# Mutating a nanobody against an Enterobacteriaceae cytoplasmic protein

The target was a cytoplasmic protein from Enterobacteriaceae, or possibly one domain of it: MTMVIGQEDQKCCPACNSDATWQNRDTAWLIRCPMCETFLIRNSTIEILRSDVVYRTLAGDLLKQEGGCDYMLTRGRLANFAKTQLPKSKFQEYFPGDNYE

The starting binder was a 117-residue nanobody: DVQLVESGGGVVQPGGSLRLSCVASGYTSSISRTGWYRQAPGKEREKVAHIRSDGEAFYADSAKGRFTISRDESKNTVYLQMNSLRPEDTAAYYCRAENWEIGEDYWGQGTLVTVSS

Co-folded model of the target and the binder:
Amino acid sequence: MTMVIGQEDQKCCPACNSDATWQNRDTAWLIRCPMCETFLIRNSTIEILRSDVVYRTLAGDLLKQEGGCDYMLTRGRLANFAKTQLPKSKFQEYFPGDNYE
Amino acid sequence: DVQLVESGGGVVQPGGSLRLSCVASGYTSSISRTGWYRQAPGKEREKVAHIRSDGEAFYADSAKGRFTISRDESKNTVYLQMNSLRPEDTAAYYCRAENWEIGEDYWGQGTLVTVSS
């Protein structure tokens, strides 16, 4: 069944795995989570978060600092945040092809 | 609906201090993060600080060490204490509150801060 824009579903938060509400916003999901509060995310970024706990930890910490109902969590924003959180070698492991500096 | 009213803006000399207030009224029970944004003429609006529902505060680099955000839940009020003000802090300051249960946000009308000799 195709989800209708604005329709809600109860699924775990893609960043912290707490019980959350996912609202369809056409090209993205609005996540309402008791721990991360609100943010927008696209399926491509969800796949990144699912691939490794390092991405989910970065996402949770970033969302505390940024977040909001108009804030799109993206790979680019994760990479920029990771520059301040990870040593260079670890950054290159998780964000190959991105400039650490 | 939620209504936000800012106050405390004004004219101050460099090195001075101001305290901004943002009073929320209406349906305030599910307000999560509340914060301050500013916009100088010809520039994009930028975040200054916000406070989460659990009381944890976060600051833009330009504000760290000089500004303090705090909340008084009994008055539904969020404050921005601004110290060591500089001319580049001159802007309209806006309060923003978010209701996480419905994923909507609210903005105040703004209060003007001018830092000049």
């Amino acid at each position: 069944m195709t989800m209708v824009i604005g329709q809600e579903d109860q699924k775990c938060c893609p960043a912290c795995n707490s019980d959350a509400t996912w609202q369809n916003r056409d090209t993205a999901w609005l996540i309402r989570c008791p721990m991360c509060e609100t943010f927008l995310i696209r399926n491509s970024t969800i796949e990144i978060l699912r691939s490794d706990v390092v991405y989910r930890t970065l996402a949770g910490d970033l969302l505390k600092q940024e977040g909001g109902c108009d804030y799109m969590l993206t790979r680019g924003r994760l990479a920029n945040f990771a520059k301040t959180q990870l040593p260079k070698s670890k950054f290159q492991e998780y964000f190959p092809g991105d400039n650490y500096e | 609906d939620v209504q936000l009213v800012e106050s405390g803006g004004g004219v101050v000399q460099p090195g001075g201090s101001l305290r901004l207030s943002c009073v929320a009224s209406g349906y305030t029970s599910s307000i999560s993060r509340t914060g301050w944004y500013r916009q100088a003429p010809g520039k994009e609006r930028e975040k200054v600080a916000h406070i989460r529902s659990d009381g944890e505060a976060f600051y833009a680099d330009s504000a760290k060490g000089r500004f303090t955000i705090s909340r008084d839940e009994s008055k539904n009020t969020v404050y921005l204490q601004m110290n060591s003000l500089r001319p580049e802090d001159t802007a309209a300051y806006y309060c923003r509150a978010e209701n996480w249960e419905i994923g909507e946000d609210y903005w105040g009308q703004g209060t003007l801060v001018t830092v000049s000799s």

The site on the target had two parts: a strand and loop stretch from L30 to T38, and a helical segment, L63 to Q65, running into a loop from E66 to D70. Binder S32, R33, R52 and S53 surrounded target E37, while binder K47, H50 and F58 faced the end of the helix. CDR3 reached from target R32 across to D70.

Numbering is sequential along each chain, not an antibody scheme. Every structure and binding change here came from a computed assessment of the variant's interface, not from measurement. A script chose the mutations and applied them to the best design so far, which I call the template.

## CDR3 and the residues around target E37

Step 1 was I102T. The way I see it, this was a non-event for predicted binding. Isoleucine and threonine at this CDR3 position both only grazed target R32. Binder W100 lost its packing against that arginine, and binder D105 was no longer close to the like-charged target D70, with no clear net effect. The starting design remained the template.

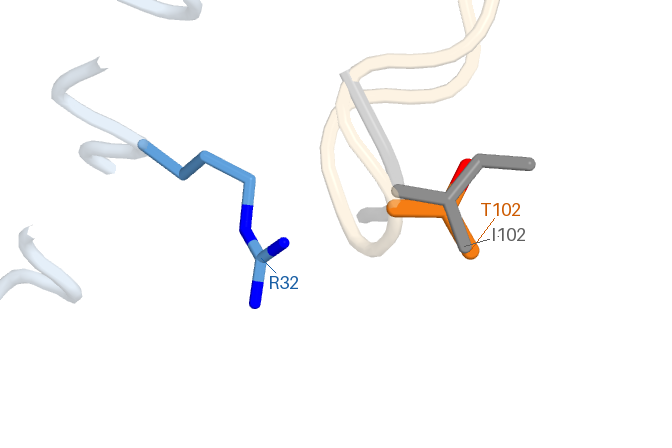
I102T near target R32, with the old side chain in gray, the new one in orange and target residues in blue. Dashes in these pictures mark polar contacts in a single prediction; the discussion ignores those that don't recur across predictions.

Step 2 combined R52K and E104L. It seems that the pair, placed in the template, was unfavorable to predicted binding. In CDR2, R52 had formed a salt bridge with target E37 and a hydrogen bond to the backbone of target M35, whereas E104 in CDR3 had only brushed target C69. Lysine may not span both partners as arginine can, but the variant could not be placed reliably, and neither mutation was isolated.

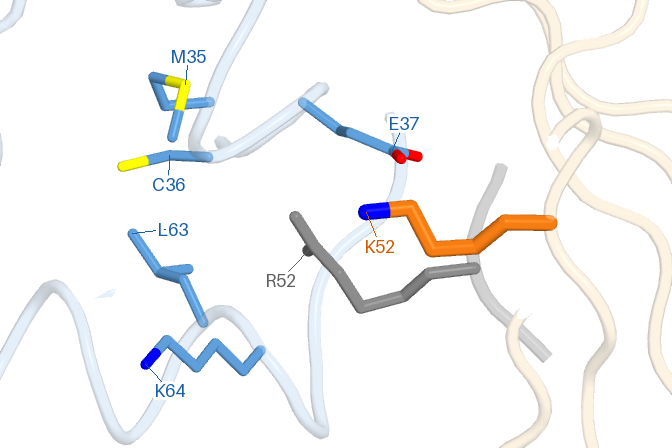
R52K with target M35, E37, L63 and K64.

Step 3 was S32R, in CDR1. In this variant, predicted recognition of the target was poorer than in the template. The serine had rested against target E37, and no dependable binding geometry emerged for the arginine. A positive charge beside a glutamate sounds attractive, but binder R33 and R52 already served E37, so I suspect crowding.

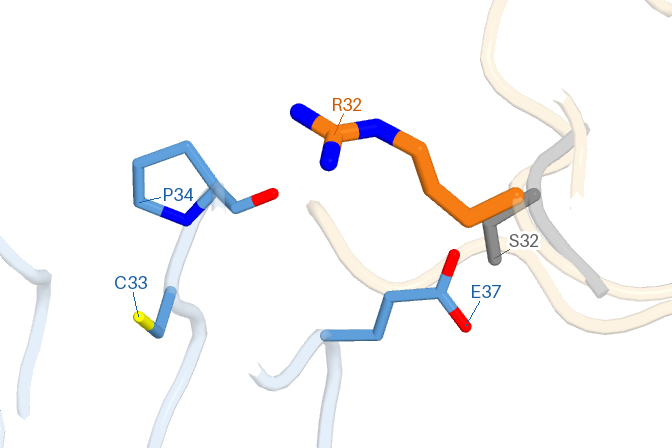
S32R laid onto the template's pose, with target C33, P34 and E37.

Step 4 was E98L, in CDR3. To my eye, it was a gain for predicted binding, and it became the template. The glutamate had hydrogen-bonded to target T38 and the backbone of C69. Leucine gave up those bonds and lay against target E37, T38 and G68. Binder S32 gained a hydrogen bond to E37, and binder W100 traded its contacts with target R32 for packing against E37. Removing a negative charge near the target's E37 and D70 plausibly outweighed the lost bonds.

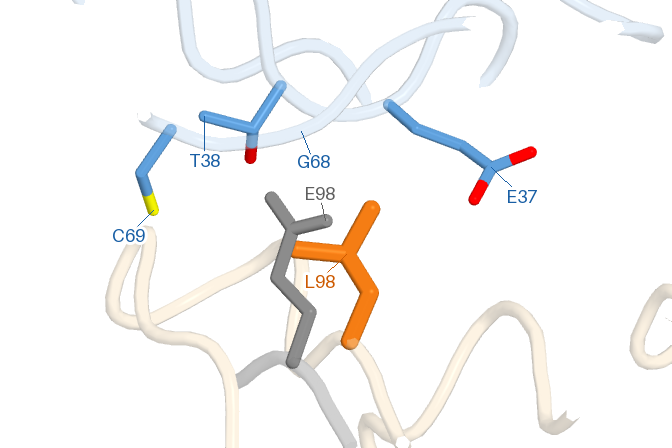
E98L with target E37, T38, G68 and C69.

Step 5 paired R33S with R52T. Together they appeared strongly unfavorable to modelled binding. Both binder arginines had formed salt bridges with target E37 and also bonded to the target backbone, R33 at L63 and E66, and R52 at M35. Short, neutral side chains probably could do neither job, though there was no trustworthy complex to confirm it.

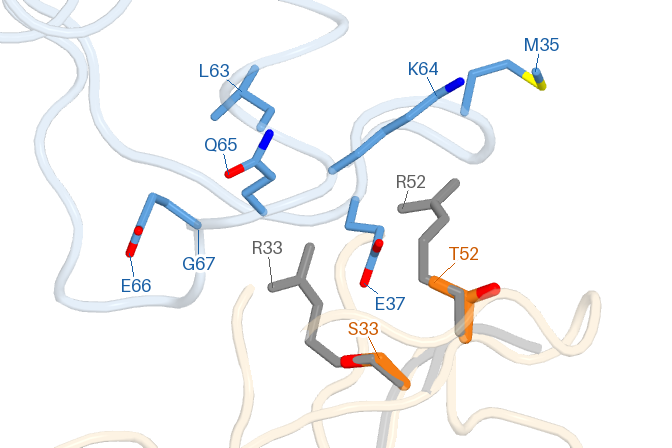
R33S and R52T laid onto the template's pose, with target M35, E37 and L63 through G67.

## CDR3 along the target's strands and G68 to D70 loop

Step 6 brought E56P and D105F. In this variant, predicted recognition was far poorer than in the template. Binder E56 had made only slight contact with target K64, and binder D105 had sat near the like charge of target D70. Proline may have distorted CDR2, or phenylalanine may have suited the target loop badly. With the pose uncertain, I could not separate the two.

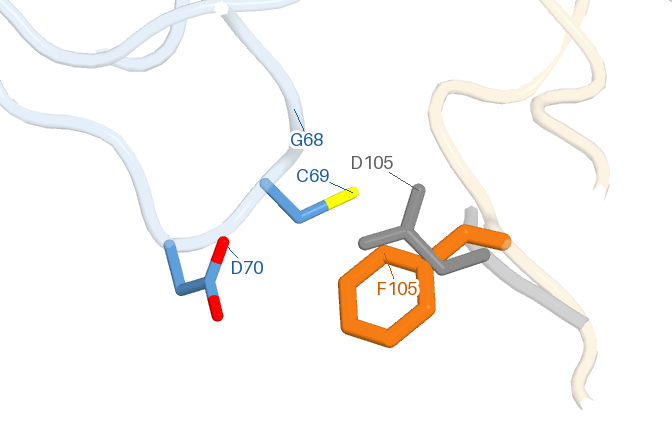
D105F laid onto the template's pose, with target G68, C69 and D70.

Step 7 was D105Y alone. As I read it, this was a loss for predicted binding. Tyrosine removed the like-charge pairing, lay along target G68, C69 and D70, and hydrogen-bonded to D70. Binder L98 did lose its contact with target E37, but the local changes looked helpful, and the contacts did not really explain the result.

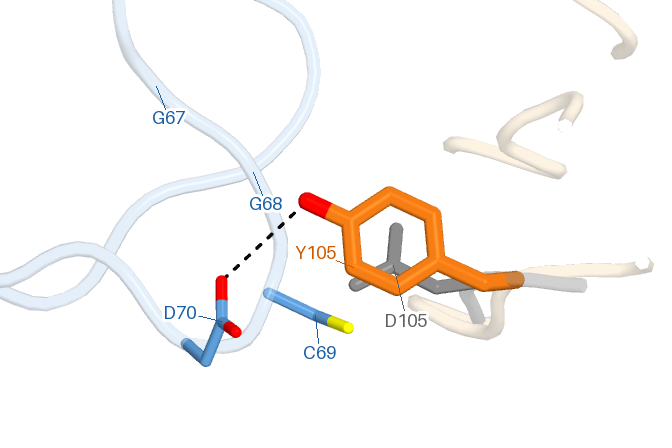
D105Y beside the target loop from G67 to D70.

Step 8 was G103A. It seems that this mutation was favorable to predicted binding, and it joined E98L in the template. The glycine had only skimmed target L30, R32, T38 and C69. Alanine settled against R32 and T38, and binder W100 regained its packing with target R32. The added methyl group probably filled a small gap, and it may also have made CDR3 less flexible.

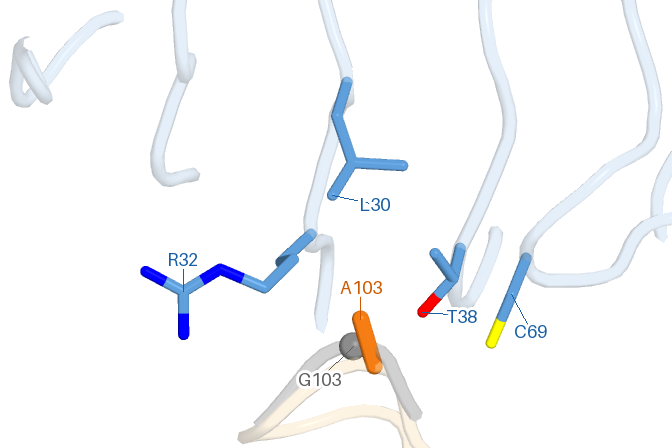
G103A with target L30, R32, T38 and C69.

Step 9 combined S32Y and D105N. With both present, modelled recognition was far poorer than in the template, and no reliable pose was found. Binder S32 had been hydrogen-bonded to target E37, while binder D105 had hardly reached target C69. That made the bulky tyrosine my main suspect, although neither mutation was tested alone.

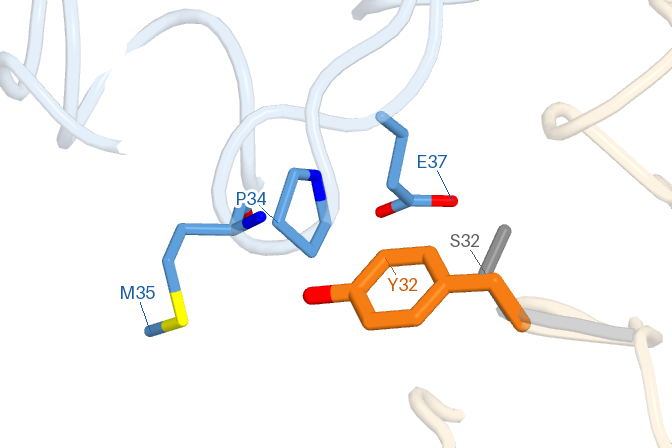
S32Y laid onto the template's pose, with target P34, M35 and E37.

Step 10 combined E101R and D105Y. The way I see it, this was a large gain for predicted binding, and both entered the template. Binder position 101 kept its backbone hydrogen bond to target R32. Y105, where aspartate had made only marginal contact, lay against target G68 and C69 and hydrogen-bonded to the C69 backbone. Binder R33 also gained packing against target E37.

D105Y alone had been a loss in step 7, before G103A was present. The difference could have come from the charge reversal at 101, from the altered CDR3 background, or from their combination, so neither new mutation could take sole credit.

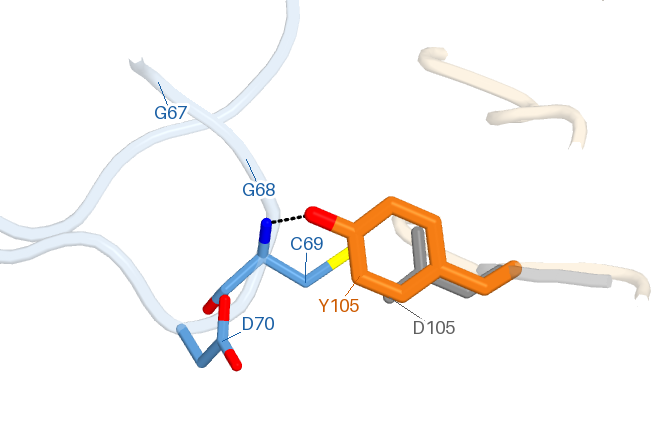
D105Y with target G67, G68, C69 and D70.

## The contacts at target E37 and K64

Step 11 was R52M. Placed in the template, it looked strongly unfavorable to predicted binding. Methionine touched target E37 and K64, but the salt bridge to E37 and the hydrogen bond to the M35 backbone were gone. Binder R33 also rearranged its contacts. I inferred that position 52 needed arginine's charged, hydrogen-bonding tip, and that length alone was not enough.

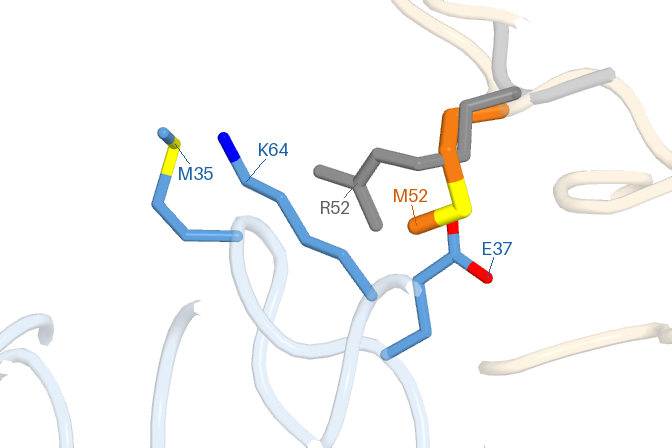
R52M with target M35, E37 and K64.

Step 12 was L98H. In this variant, computed recognition was far poorer than in the template. Leucine had been in contact with target E37, whereas histidine leaned on target T38, which also gained a hydrogen bond from the backbone of binder W100. Since leucine outperformed both glutamate and histidine, the position appeared to prefer a nonpolar side chain.

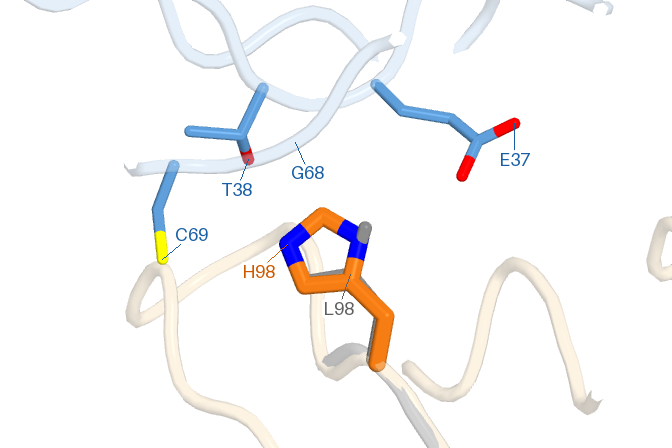
L98H with target E37, T38, G68 and C69.

Step 13 was H50D, in CDR2. I read it as a large loss for predicted binding. Histidine had hydrogen-bonded to the backbone of target K64 and rested against Q65, but aspartate held no stable contact. Binder R33 also lost its bonds to the target backbone at L63 and E66. The end of a helix typically exposes carbonyl oxygens, which would suit a hydrogen-bond donor better than a carboxylate. New contacts from binder A103 and Y105 did not compensate.

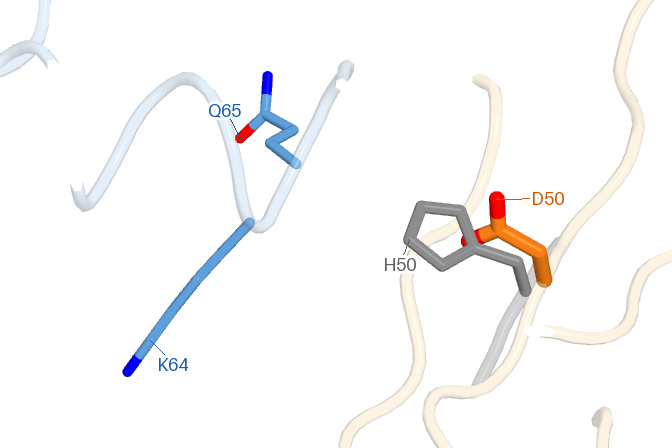
H50D with target K64 and Q65.

Step 14 was S32A. It seems that this mutation was highly unfavorable to modelled binding. Alanine still touched target E37 but could not hydrogen-bond to it, and no other contact changed. That pointed fairly directly to the importance of the serine hydroxyl.

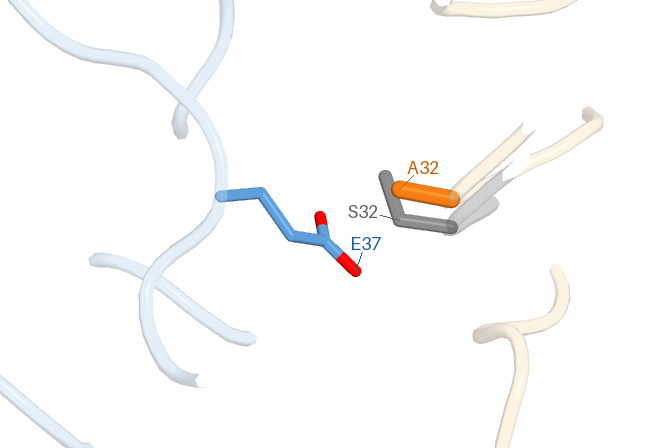
S32A beside target E37.

Step 15 was S32T. Here, predicted recognition was far poorer than in the template. Threonine kept both the hydrogen bond and the packing with target E37, and binder Y105 even gained a bond to target D70, so the contacts did not account for the drop. Perhaps the branched side chain fitted less comfortably than serine.

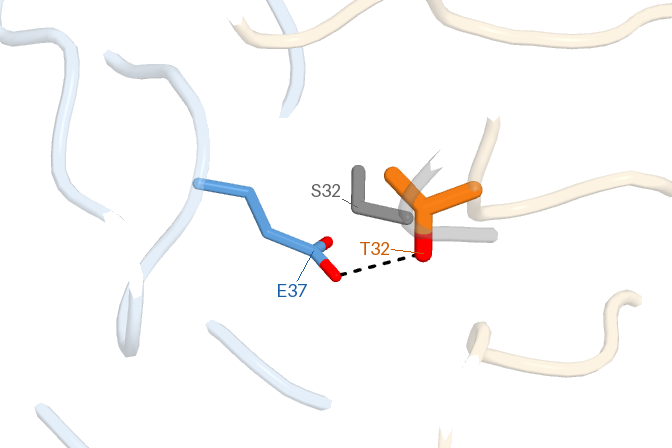
S32T beside target E37.

## CDR3 and CDR2 at target R32, C69 and K64

Step 16 was R101W. As I see it, this was a loss for predicted binding. The hydrogen bond to target R32 came from the binder's backbone and survived, leaving no contact change to blame. A longer-range benefit of positive charge would fit the results with glutamate, arginine and tryptophan, but that remained a guess.

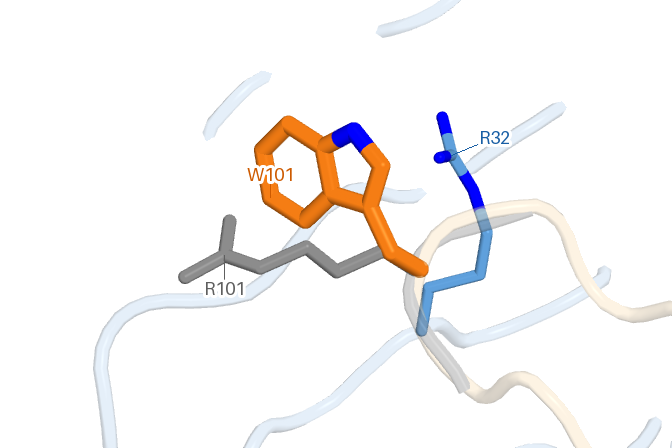
R101W beside target R32.

Step 17 paired E56T with Y105L. In the template, they appeared strongly unfavorable to predicted binding, and the variant's placement was uncertain. By then binder E56 had a salt bridge with target K64, which threonine could not form. Leucine lacked the ring and hydroxyl that Y105 had offered target G68 and C69. Either change, or both, could have been responsible.

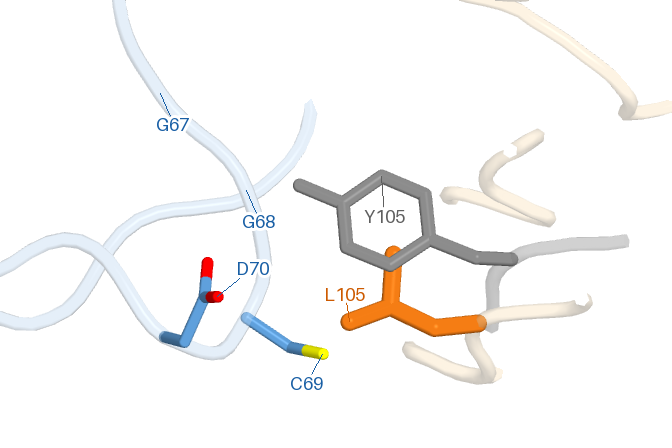
Y105L with the target loop from G67 to D70.

Step 18 was E56I. In this variant, modelled recognition was poorer than in the template. The salt bridge with target K64 disappeared, and isoleucine found no lasting contact in its place. That suggested the charge pair was useful, and the template kept E56.

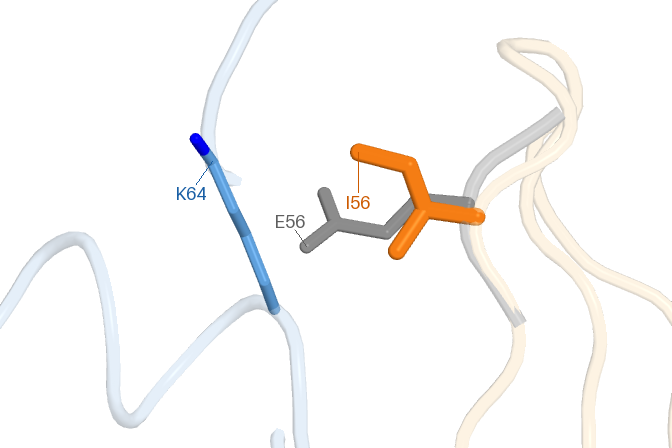
E56I beside target K64.

## The interface as a whole

The best design was the template from step 10, carrying E98L, E101R, G103A and D105Y. It was predicted to bind far better than the start, and its interface was modelled with confidence.

Its sequence was: DVQLVESGGGVVQPGGSLRLSCVASGYTSSISRTGWYRQAPGKEREKVAHIRSDGEAFYADSAKGRFTISRDESKNTVYLQMNSLRPEDTAAYYCRALNWRIAEYYWGQGTLVTVSS

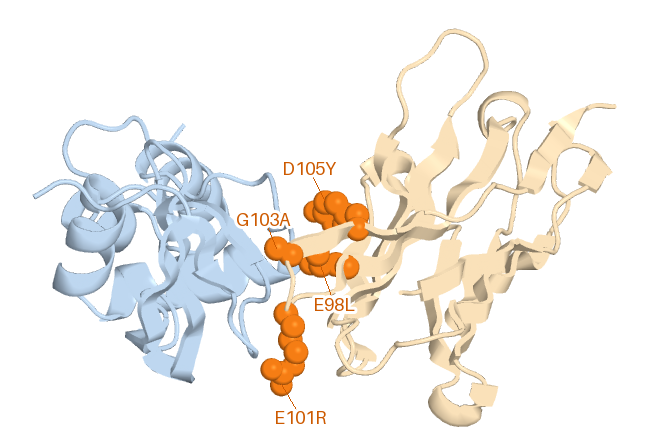
The whole final complex, with the target in pale blue, the binder in pale orange and the side chains that differ from the start as orange spheres.

The predictions favored a binder built around target E37, with serine at 32 for a hydrogen bond, arginines at 33 and 52 for salt bridges and bonds to the target backbone, and nonpolar leucine at 98. The case for R33 rested on its contacts and a double mutation only. At the target helix, they favored histidine at binder position 50 for the K64 backbone and an acid at 56 for the K64 side chain. Binder K47, F58 and W100 also contacted the target, but were never varied.

In CDR3, the predictions favored alanine at 103 against target R32 and T38, and in that background, arginine at 101 together with tyrosine at 105. Position 102 tolerated threonine. They argued against replacing serine at 32, even with alanine or threonine, against removing the charge at 52 or 56, and against aspartate at 50, polar residues at 98 or tryptophan at 101.